# Minibinder mutations against a Petrosaviidae F-box protein

The target was an F-box domain-containing protein from Petrosaviidae.

Target sequence: MSVLPDEIWALILEMGTAFGRLTYRDLCALAIASRRLNRLARDPALWATLLALDFPAGRHEPHDKATSVKSLYRIRFERDKARQLAAARRAVLYAESRVAASRKRLEELESSLAREGKRLKAAVSELADLERARTASVALNVWQPQVVRGRQKQIVEQCTVPVESRLGALKMEIKVCKQQIAIFNKAYNEEKKKLSEYNEALTSLKYHPLRSNFDSTIRHSNKQKRLKQSSDLKYGDGPVEQERVESLPNKSI

Starting minibinder: SLEYLLRNFEMALEIVREFRREVEEELRRDPGDEELKEIIRALKKLEFVIMDLIEIVREEIEEERGS

Here is the predicted structure of the unmutated complex.
């Protein structure tokens, strides 16, 4: 600990605070945990030196490297932040794409259901007409077989042969339409459930963009919450691990 | 020099890690201590800052050698 220069610790604290990785609350915790860090965190001259930036350590290349590292840290921090924002934007776009694709599939299924429903209705109507015609033909054959049958027999025989074949074809078509409608209805209900899930996921992403996985407080900027949390920190003197203070009177901010 | 900065950042990282482990051990003895939890959280954040600085300096050293 005493092996390292104060300038190194001061640079680390400056970088941490300047880019929002360390909050005021974190500095208070570090200050209680170590007397050396407490001195660095409270020394306004050291902070002024860090904010004034360029240790004007002269023109030696070794002295300029600290300033160069500070500039590189800023560039990396901004790049990482931009990368996080780009990743969050891509996640939203992907979720929107899934919702759009699911809506399109529902529209396709609705169209298919309407088409099959129309086919079923037409086939059922034609079957009913054919059954009525066959019934009427049978009734005529029972009552006037000879004379009426000469003319009716021609019509009935032509109707009977193609009628029985057409009846079978219509019954098969109705069965297939009903099976297709059942398949499309099942697919529709499953896709509707997926769409609901996709919408919930999209809403969650828009209200709560990707959080940083570590204890970053960059987007936690409610100042009243920070002041409240600071009053709860209970920092005081004492050993680092033992410095607690249920009643620590530290209200300084 | 960059090598000087790298050495000091690496030493700082080890010092903070050792300290964090000591505080974590104390927390195991008193798991309800909110102050120790806050100190551990702050030390972890400090470690990330130092690790970022180490990476930056290492990359700069690589560029000076391999450019």
């Amino acid at each position: 600990m005493s092996v390292l220069p104060d300038e190194i610790w001061a640079l680390i604290l400056e970088m941490g605070t300047a880019f929002g990785r360390l909050t005021y609350r974190d500095l208070c915790a570090l200050a209680i945990a170590s007397r050396r860090l407490n001195r660095l965190a409270r020394d306004p001259a050291l902070w002024a030196t860090l904010l004034a930036l360029d240790f004007p350590a002269g023109r030696h290349e070794p002295h300029d490297k600290a300033t160069s590292v500070k500039s590189l840290y800023r560039i990396r921090f901004e790049r990482d932040k931009a990368r996080q924002l780009a990743a969050a934007r891509r996640a939203v776009l992907y979720a929107e794409s899934r919702v759009a694709a699911s809506r399109k599939r529902l529209e396709e299924l609705e169209s298919s259901l309407a088409r099959e429903g129309k086919r079923l209705k037409a086939a059922v109507s034609e079957l009913a007409d054919l059954e009525r015609a066959r019934t009427a033909s049978v009734a005529l054959n029972v009552w006037q077989p000879q004379v009426v049958r000469g003319r009716q027999k021609q019509i009935v025989e032509q109707c009977t042969v193609p009628v029985e074949s057409r009846l079978g074809a219509l019954k098969m078509e109705i069965k297939v339409c009903k099976q297709q409608i059942a398949i499309f209805n099942k697919a529709y209900n499953e896709e509707k459930k997926k769409l609901s899930e996709y919408n919930e996921a999209l809403t969650s992403l828009k209200y709560h963009p990707l959080r940083s996985n570590f204890d970053s407080t960059i987007r936690h900027s409610n100042k009243q919450k920070r002041l409240k949390q600071s009053s709860d920190l209970k920092y005081g003197d004492g050993p680092v691990e033992q410095e607690r203070v249920e009643s620590l009177p530290n209200k300084s901010i | 020099s960059l090598e000087y900065l790298l050495r000091n950042f690496e030493m700082a990282l080890e010092i903070v890690r050792e300290f964090r482990r000591e505080v974590e051990e104390e927390l195991r003895r008193d798991p309800g201590d909110e102050e120790l939890k806050e100190i551990i959280r702050a030390l972890k954040k400090l470690e990330f800052v130092i690790m970022d600085l180490i990476e930056i300096v290492r990359e700069e050293i690589e560029e000076e050698r391999g450019s």

All structures and binding effects described here were computed, not observed.

## The two helices and their ends

Candidate 1 was Phe9→Leu + Glu38→Ala. In binder helix 1, Phe9 lay against target Ile8, Leu11 and Ile12; in helix 2, Glu38 formed a salt bridge with target Arg25. The pair was predicted to be tolerated, and the starting sequence remained the working design. Leu9 kept only target Ile12 and Ala38 grazed target Ala29, suggesting that the lost contacts were not essential.

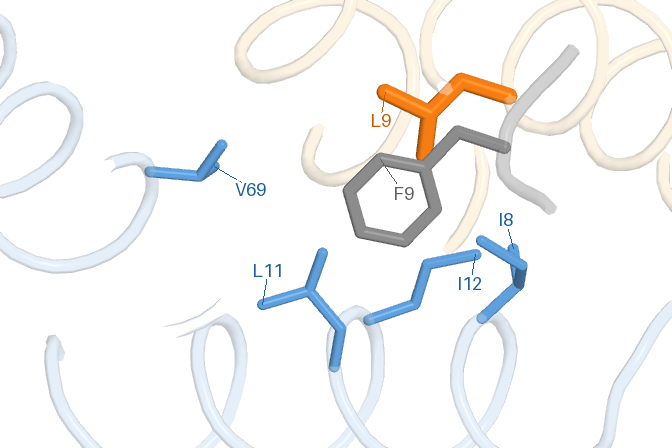
Phe9→Leu with target Ile8, Leu11 and Ile12, showing the old side chain in gray, the new in orange and target residues in blue. Here and below, any dashes link polar atoms that lie close in one sampled model; the text goes by what most predictions agree on, which may be fewer bonds.

Candidate 2, Ile39→Lys, replaced a helix 2 residue resting on target Ala29 and Ala33. Predicted affinity fell, and the mutation was dropped. The complex could not be placed reliably, perhaps because two alanines offer nothing to offset a buried charge.

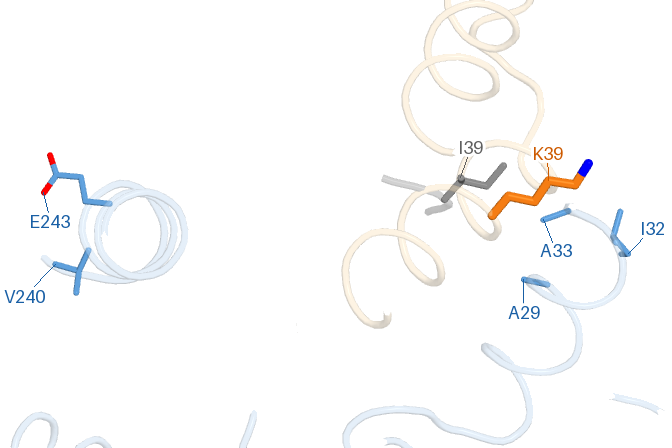
Ile39→Lys with target Ala29, Ile32 and Ala33.

Candidate 3 combined Glu35→Ala + Glu64→Asp, at opposite ends of helix 2. Glu35 brushed target Ile32, Leu233 and Lys234, while Glu64 paired with target Lys65. Predicted binding held level, and neither mutation was kept. Ala35 had no lasting contact, but Asp64 preserved the salt bridge, so little seemed to be lost.

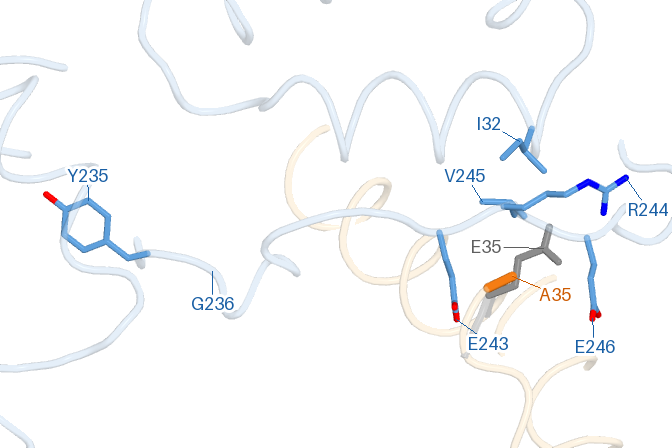
Glu35→Ala with target Ile32, Tyr235 and Glu243.

In candidate 4, Ile56→Phe, the original helix 2 residue sat against target Leu72, Tyr73 and Arg76. The swap was predicted to be tolerated and was not adopted. The ring met the same three residues, and as the binder shifted, gains elsewhere apparently balanced losses.

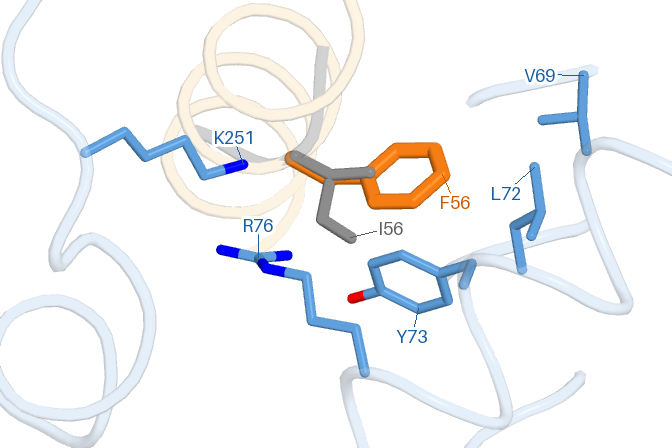
Ile56→Phe with target Leu72, Tyr73 and Arg76, the old binder overlaid on the new pose.

Candidate 5 carried Glu35→Gln alone, at the position that skimmed target Ile32, Leu233 and Lys234. It matched the working design in silico without replacing it. Gln35 settled against target Ile32, and the negative charge appeared unnecessary.

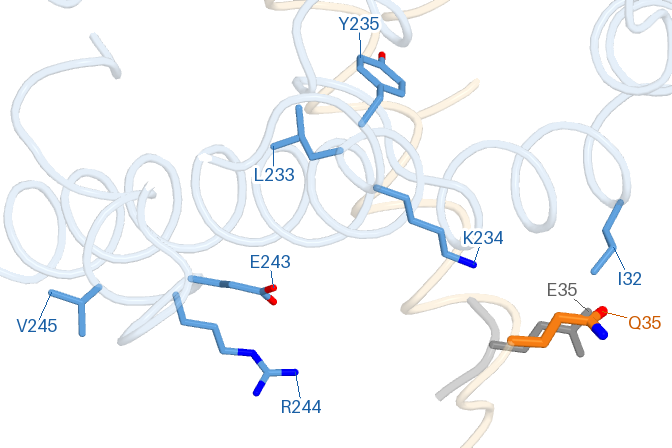
Glu35→Gln with target Ile32, Leu233 and Lys234.

Candidate 6 made two helix 1 mutations, Ala12→Leu + Glu26→Lys. Ala12 sat against target Trp9, and binder Glu26 had no regular partner. The pair was predicted to be severely damaging and was discarded. No dependable binding arrangement emerged. Leucine may have crowded the tryptophan, although the charge reversal could also have contributed.

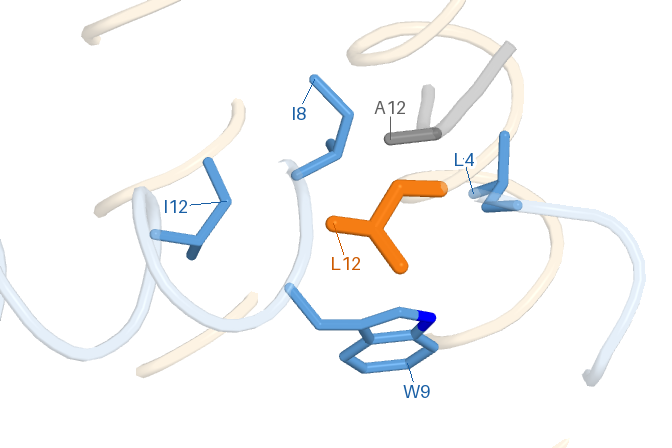
Ala12→Leu with target Leu4, Ile8, Trp9 and Ile12.

Candidate 7 was Asp33→Glu + Leu46→Ala. Asp33, in the binder's connecting loop, had no persistent target contact, whereas Leu46 in helix 2 touched target Ile12 and Leu30. This candidate underperformed in silico and was set aside. Its placement was uncertain. A cavity between those hydrophobic residues was a plausible cause, but neither mutation was tested alone.

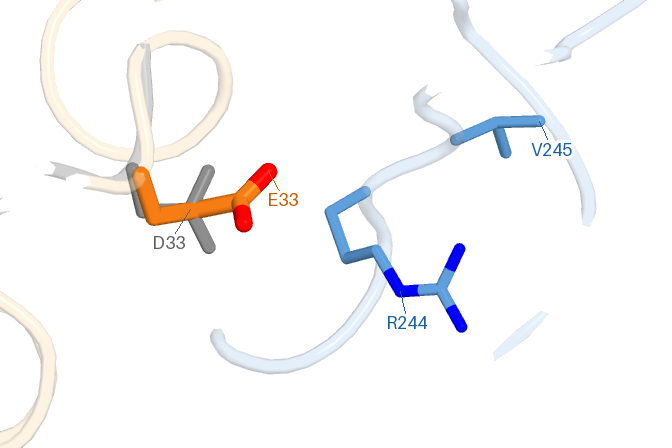
Asp33→Glu with target Arg244 and Val245, the variant overlaid on the earlier design's pose.

## The turn and the first half of helix 2

Candidate 8, Glu34→Trp, changed a residue at the start of helix 2 that made no steady contact with the target. It was predicted to boost binding and became the working design. Trp34 found no consistent partner either, and the repositioned binder lost its Ile39 contact with target Ala29 and its salt bridge to target Lys65. The contacts did not explain the gain.

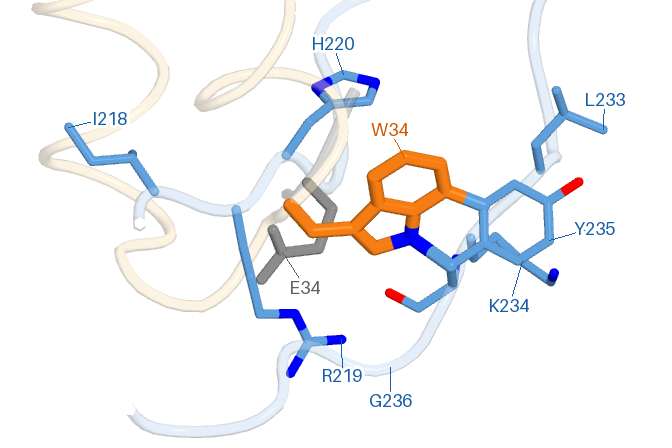
Glu34→Trp with target Ile218, Arg219, His220 and Leu233.

Candidate 9 tried Asp33→Asn + Trp34→Glu, two binder positions without stable target contacts. Predicted affinity fell, so Trp34 stayed. Neither new residue engaged the target, though binder Glu35 now leaned on target Ile32. The result was consistent with undoing the previous gain, with the share due to Asn33 unknown.

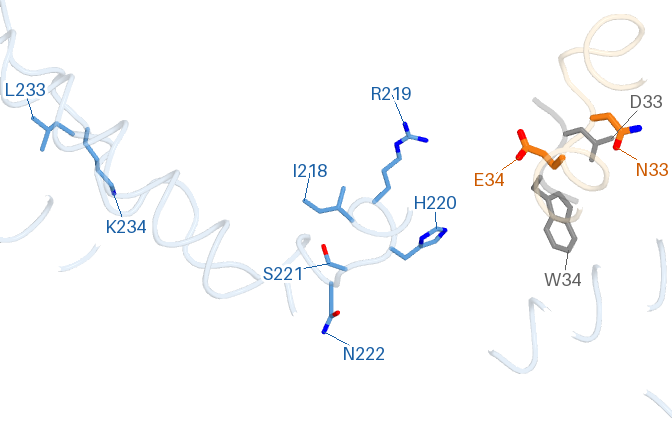
Asp33→Asn + Trp34→Glu with target Ile218, Arg219 and His220.

Candidate 10 paired Ser1→Tyr + Leu36→Gln, at the binder's N-terminus and early in helix 2. Neither original residue touched the target consistently. The combination was predicted to diminish binding and was rejected. The replacements also lacked partners, leaving the cause unclear.

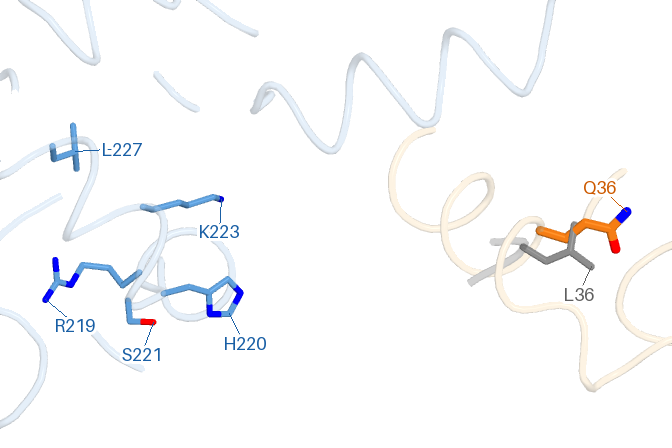
Leu36→Gln with target His220, Lys223 and Leu227.

Candidate 11 was Arg41→Lys. Binder Arg41 formed a salt bridge with target Asp26 and lay against target Arg25 despite their like charges. The mutation was predicted to be damaging and was not retained. Lys41 held neither contact, suggesting that arginine's reach and flat guanidinium group mattered beyond its charge.

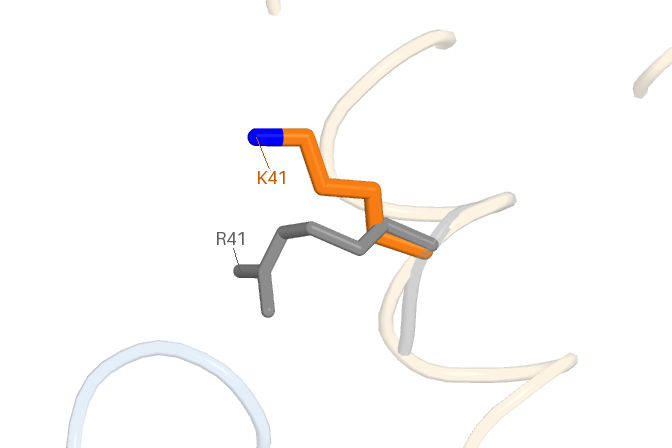
Arg41→Lys, with the old binder overlaid on the new pose and no target residue near enough to draw.

## The central faces of the helices

Candidate 12, Phe48→Met, altered a helix 2 residue that only grazed target Arg21. Predicted affinity was essentially unchanged, and Phe48 stayed. Methionine made the same glancing contact, so this peripheral site seemed not to require a ring.

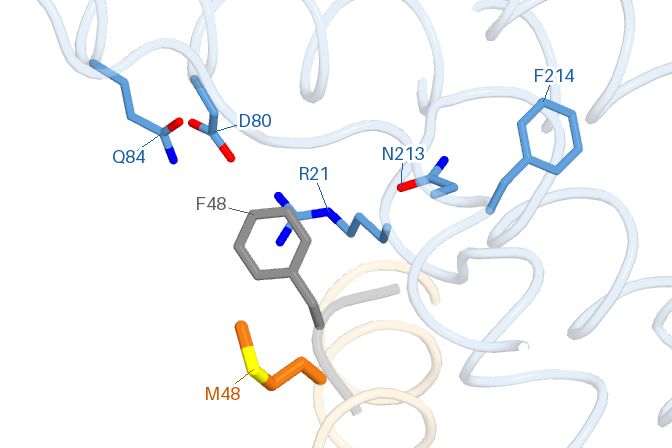
Phe48→Met with target Arg21, Asp80 and Gln84.

Candidate 13 joined Glu38→Ser + Phe48→His, replacing the salt-bridge partner of target Arg25 and the ring near target Arg21. Predicted affinity fell sharply, and both were dropped. Ser38 skimmed target Ala29, and His48 still brushed target Arg21. The broken bridge was an insufficient explanation, since candidate 1 had also lost it. Serine's low helix propensity or histidine's polarity may have played a part.

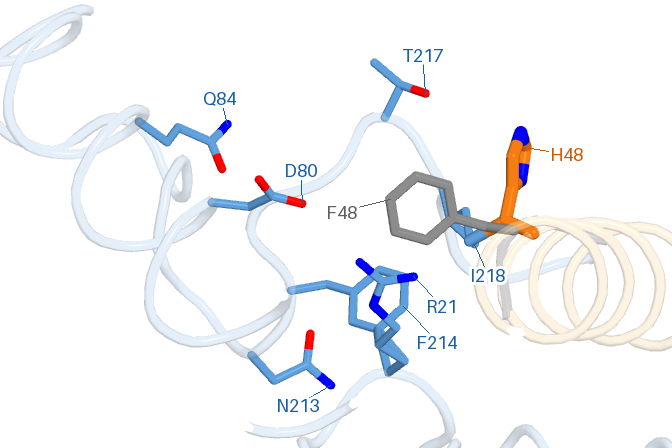
Phe48→His with target Arg21, Asp80 and Phe214.

In candidate 14, Phe19→Val, the original helix 1 ring rested on target Ala33. The mutation was predicted to diminish binding and went no further. Val19 had no steady target contact, probably because it was too short to span the gap.

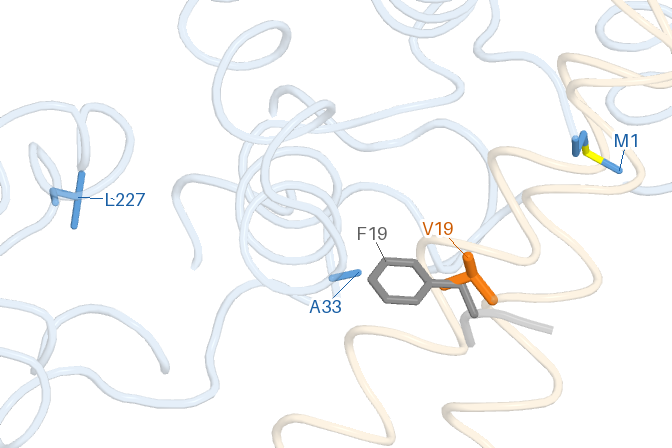
Phe19→Val with target Met1, Ala33 and Leu227.

Candidate 15 was Leu53→Phe, at a helix 2 position nestled among target Ile12, Met15 and Tyr73. It underperformed by a wide margin in silico, and leucine was kept. Phe53 retained those neighbors and added target Leu11 and Val69, but the binder moved. The extra contacts may have reflected crowding in a site already filled by leucine.

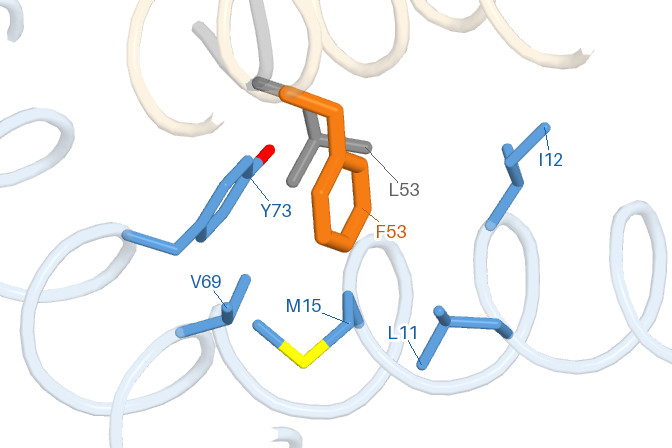
Leu53→Phe with target Leu11, Ile12, Met15, Val69 and Tyr73.

## Helix 2 beside target Arg25 and Ala29

Candidate 16 reversed two charges with Glu38→Lys + Lys44→Glu. Glu38 had paired with target Arg25, while Lys44 had no regular target partner. The pair was predicted to be strongly damaging and was abandoned. Lys38 barely reached target Ala29, and Glu44 remained unengaged. Repulsion between Lys38 and target Arg25 was a possible cause, but the two effects could not be separated.

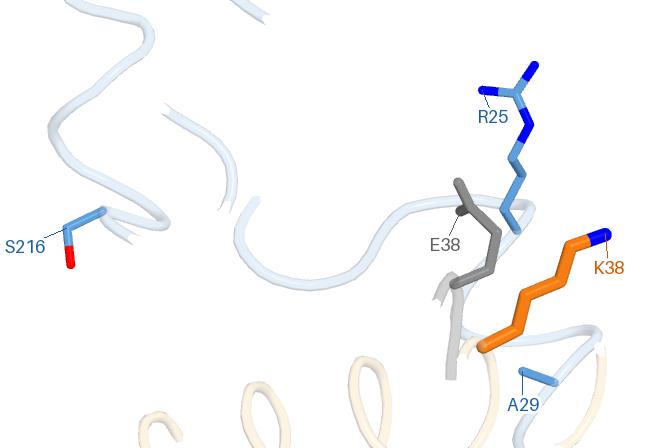
Glu38→Lys with target Arg25 and Ala29.

Candidate 17 shortened two side chains with Glu35→Asp + Ile39→Val. In the working design, Glu35 lightly touched target Ile32, and Ile39 rested on target Ala33. Predicted affinity rose substantially, and this became the working design. Asp35 grazed target Lys223, while Val39 met target Ile32, Ala33 and Leu227. Binder Leu36 also reached target Leu227, and binder Lys45 hydrogen-bonded to the backbone of target Arg21, though contacts with target Tyr73 and Arg76 were lost. The smaller residues may have let this end of the helix seat more closely; neither could be credited alone.

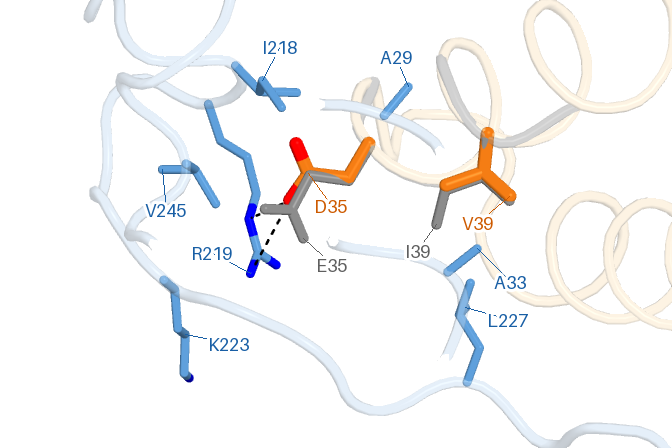
Glu35→Asp + Ile39→Val with target Ala33, Lys223 and Leu227, the old binder overlaid on the new pose.

Candidate 18, Glu38→Gln, neutralized the partner of target Arg25. It was predicted to be tolerated, leaving the working design as it was. Gln38 only brushed target Ala29, and binder Val39 and Arg41 lost touch with target Leu227 and Arg25, respectively. As in candidate 1, the salt bridge appeared dispensable.

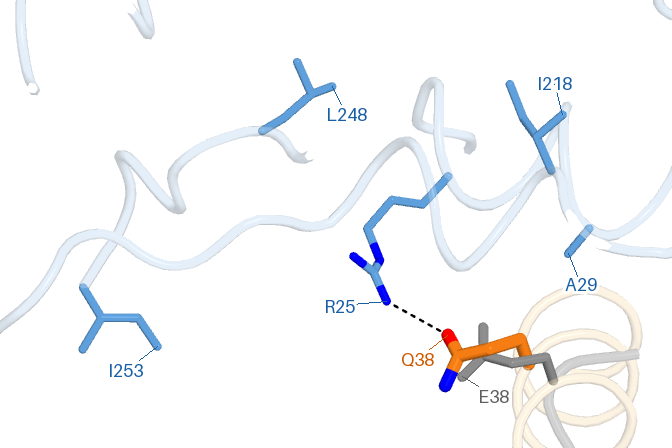
Glu38→Gln with target Arg25 and Ala29.

## The whole interface

The best design was candidate 17, carrying Glu34→Trp + Glu35→Asp + Ile39→Val. It far outperformed the starting design in silico, and its interface was predicted with confidence.

Final sequence: SLEYLLRNFEMALEIVREFRREVEEELRRDPGDWDLKEVIRALKKLEFVIMDLIEIVREEIEEERGS

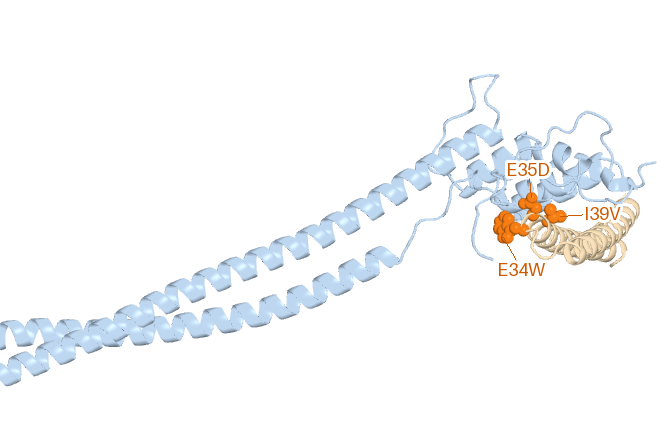
The final complex, with the target in pale blue, the binder in pale orange and side chains that differ from the start as orange spheres.

The predictions favored a closely fitted hydrophobic face. On binder helix 1, this meant a small Ala12 against target Trp9, alongside Ile15 and Val16, and a long Phe19 reaching target Ala33 and Leu233. On helix 2, it meant aliphatic residues: Val39 at target Ile32, Ala33 and Leu227, Leu46 at target Leu30, and Leu53 at target Ile12, Met15 and Phe19. The preferences at binder positions 12, 39 and 46 rested partly or wholly on paired mutations.

At the polar edge, the favored design placed Arg41 and Lys45 against target Asp26, and Asp52 against target Arg21, though only Arg41 was probed. Near the binder's turn, the predictions favored Trp34, for unclear reasons, and Asp35 together with Val39. Binder positions 9, 38, 48, 56 and 64 each accepted at least one substitute.

The predictions argued against lysine at binder positions 39 and 41, a short side chain at 19 and an aromatic ring at 53. More tentatively, they disfavored bulk at 12, truncation at 46 and a positive charge at 38.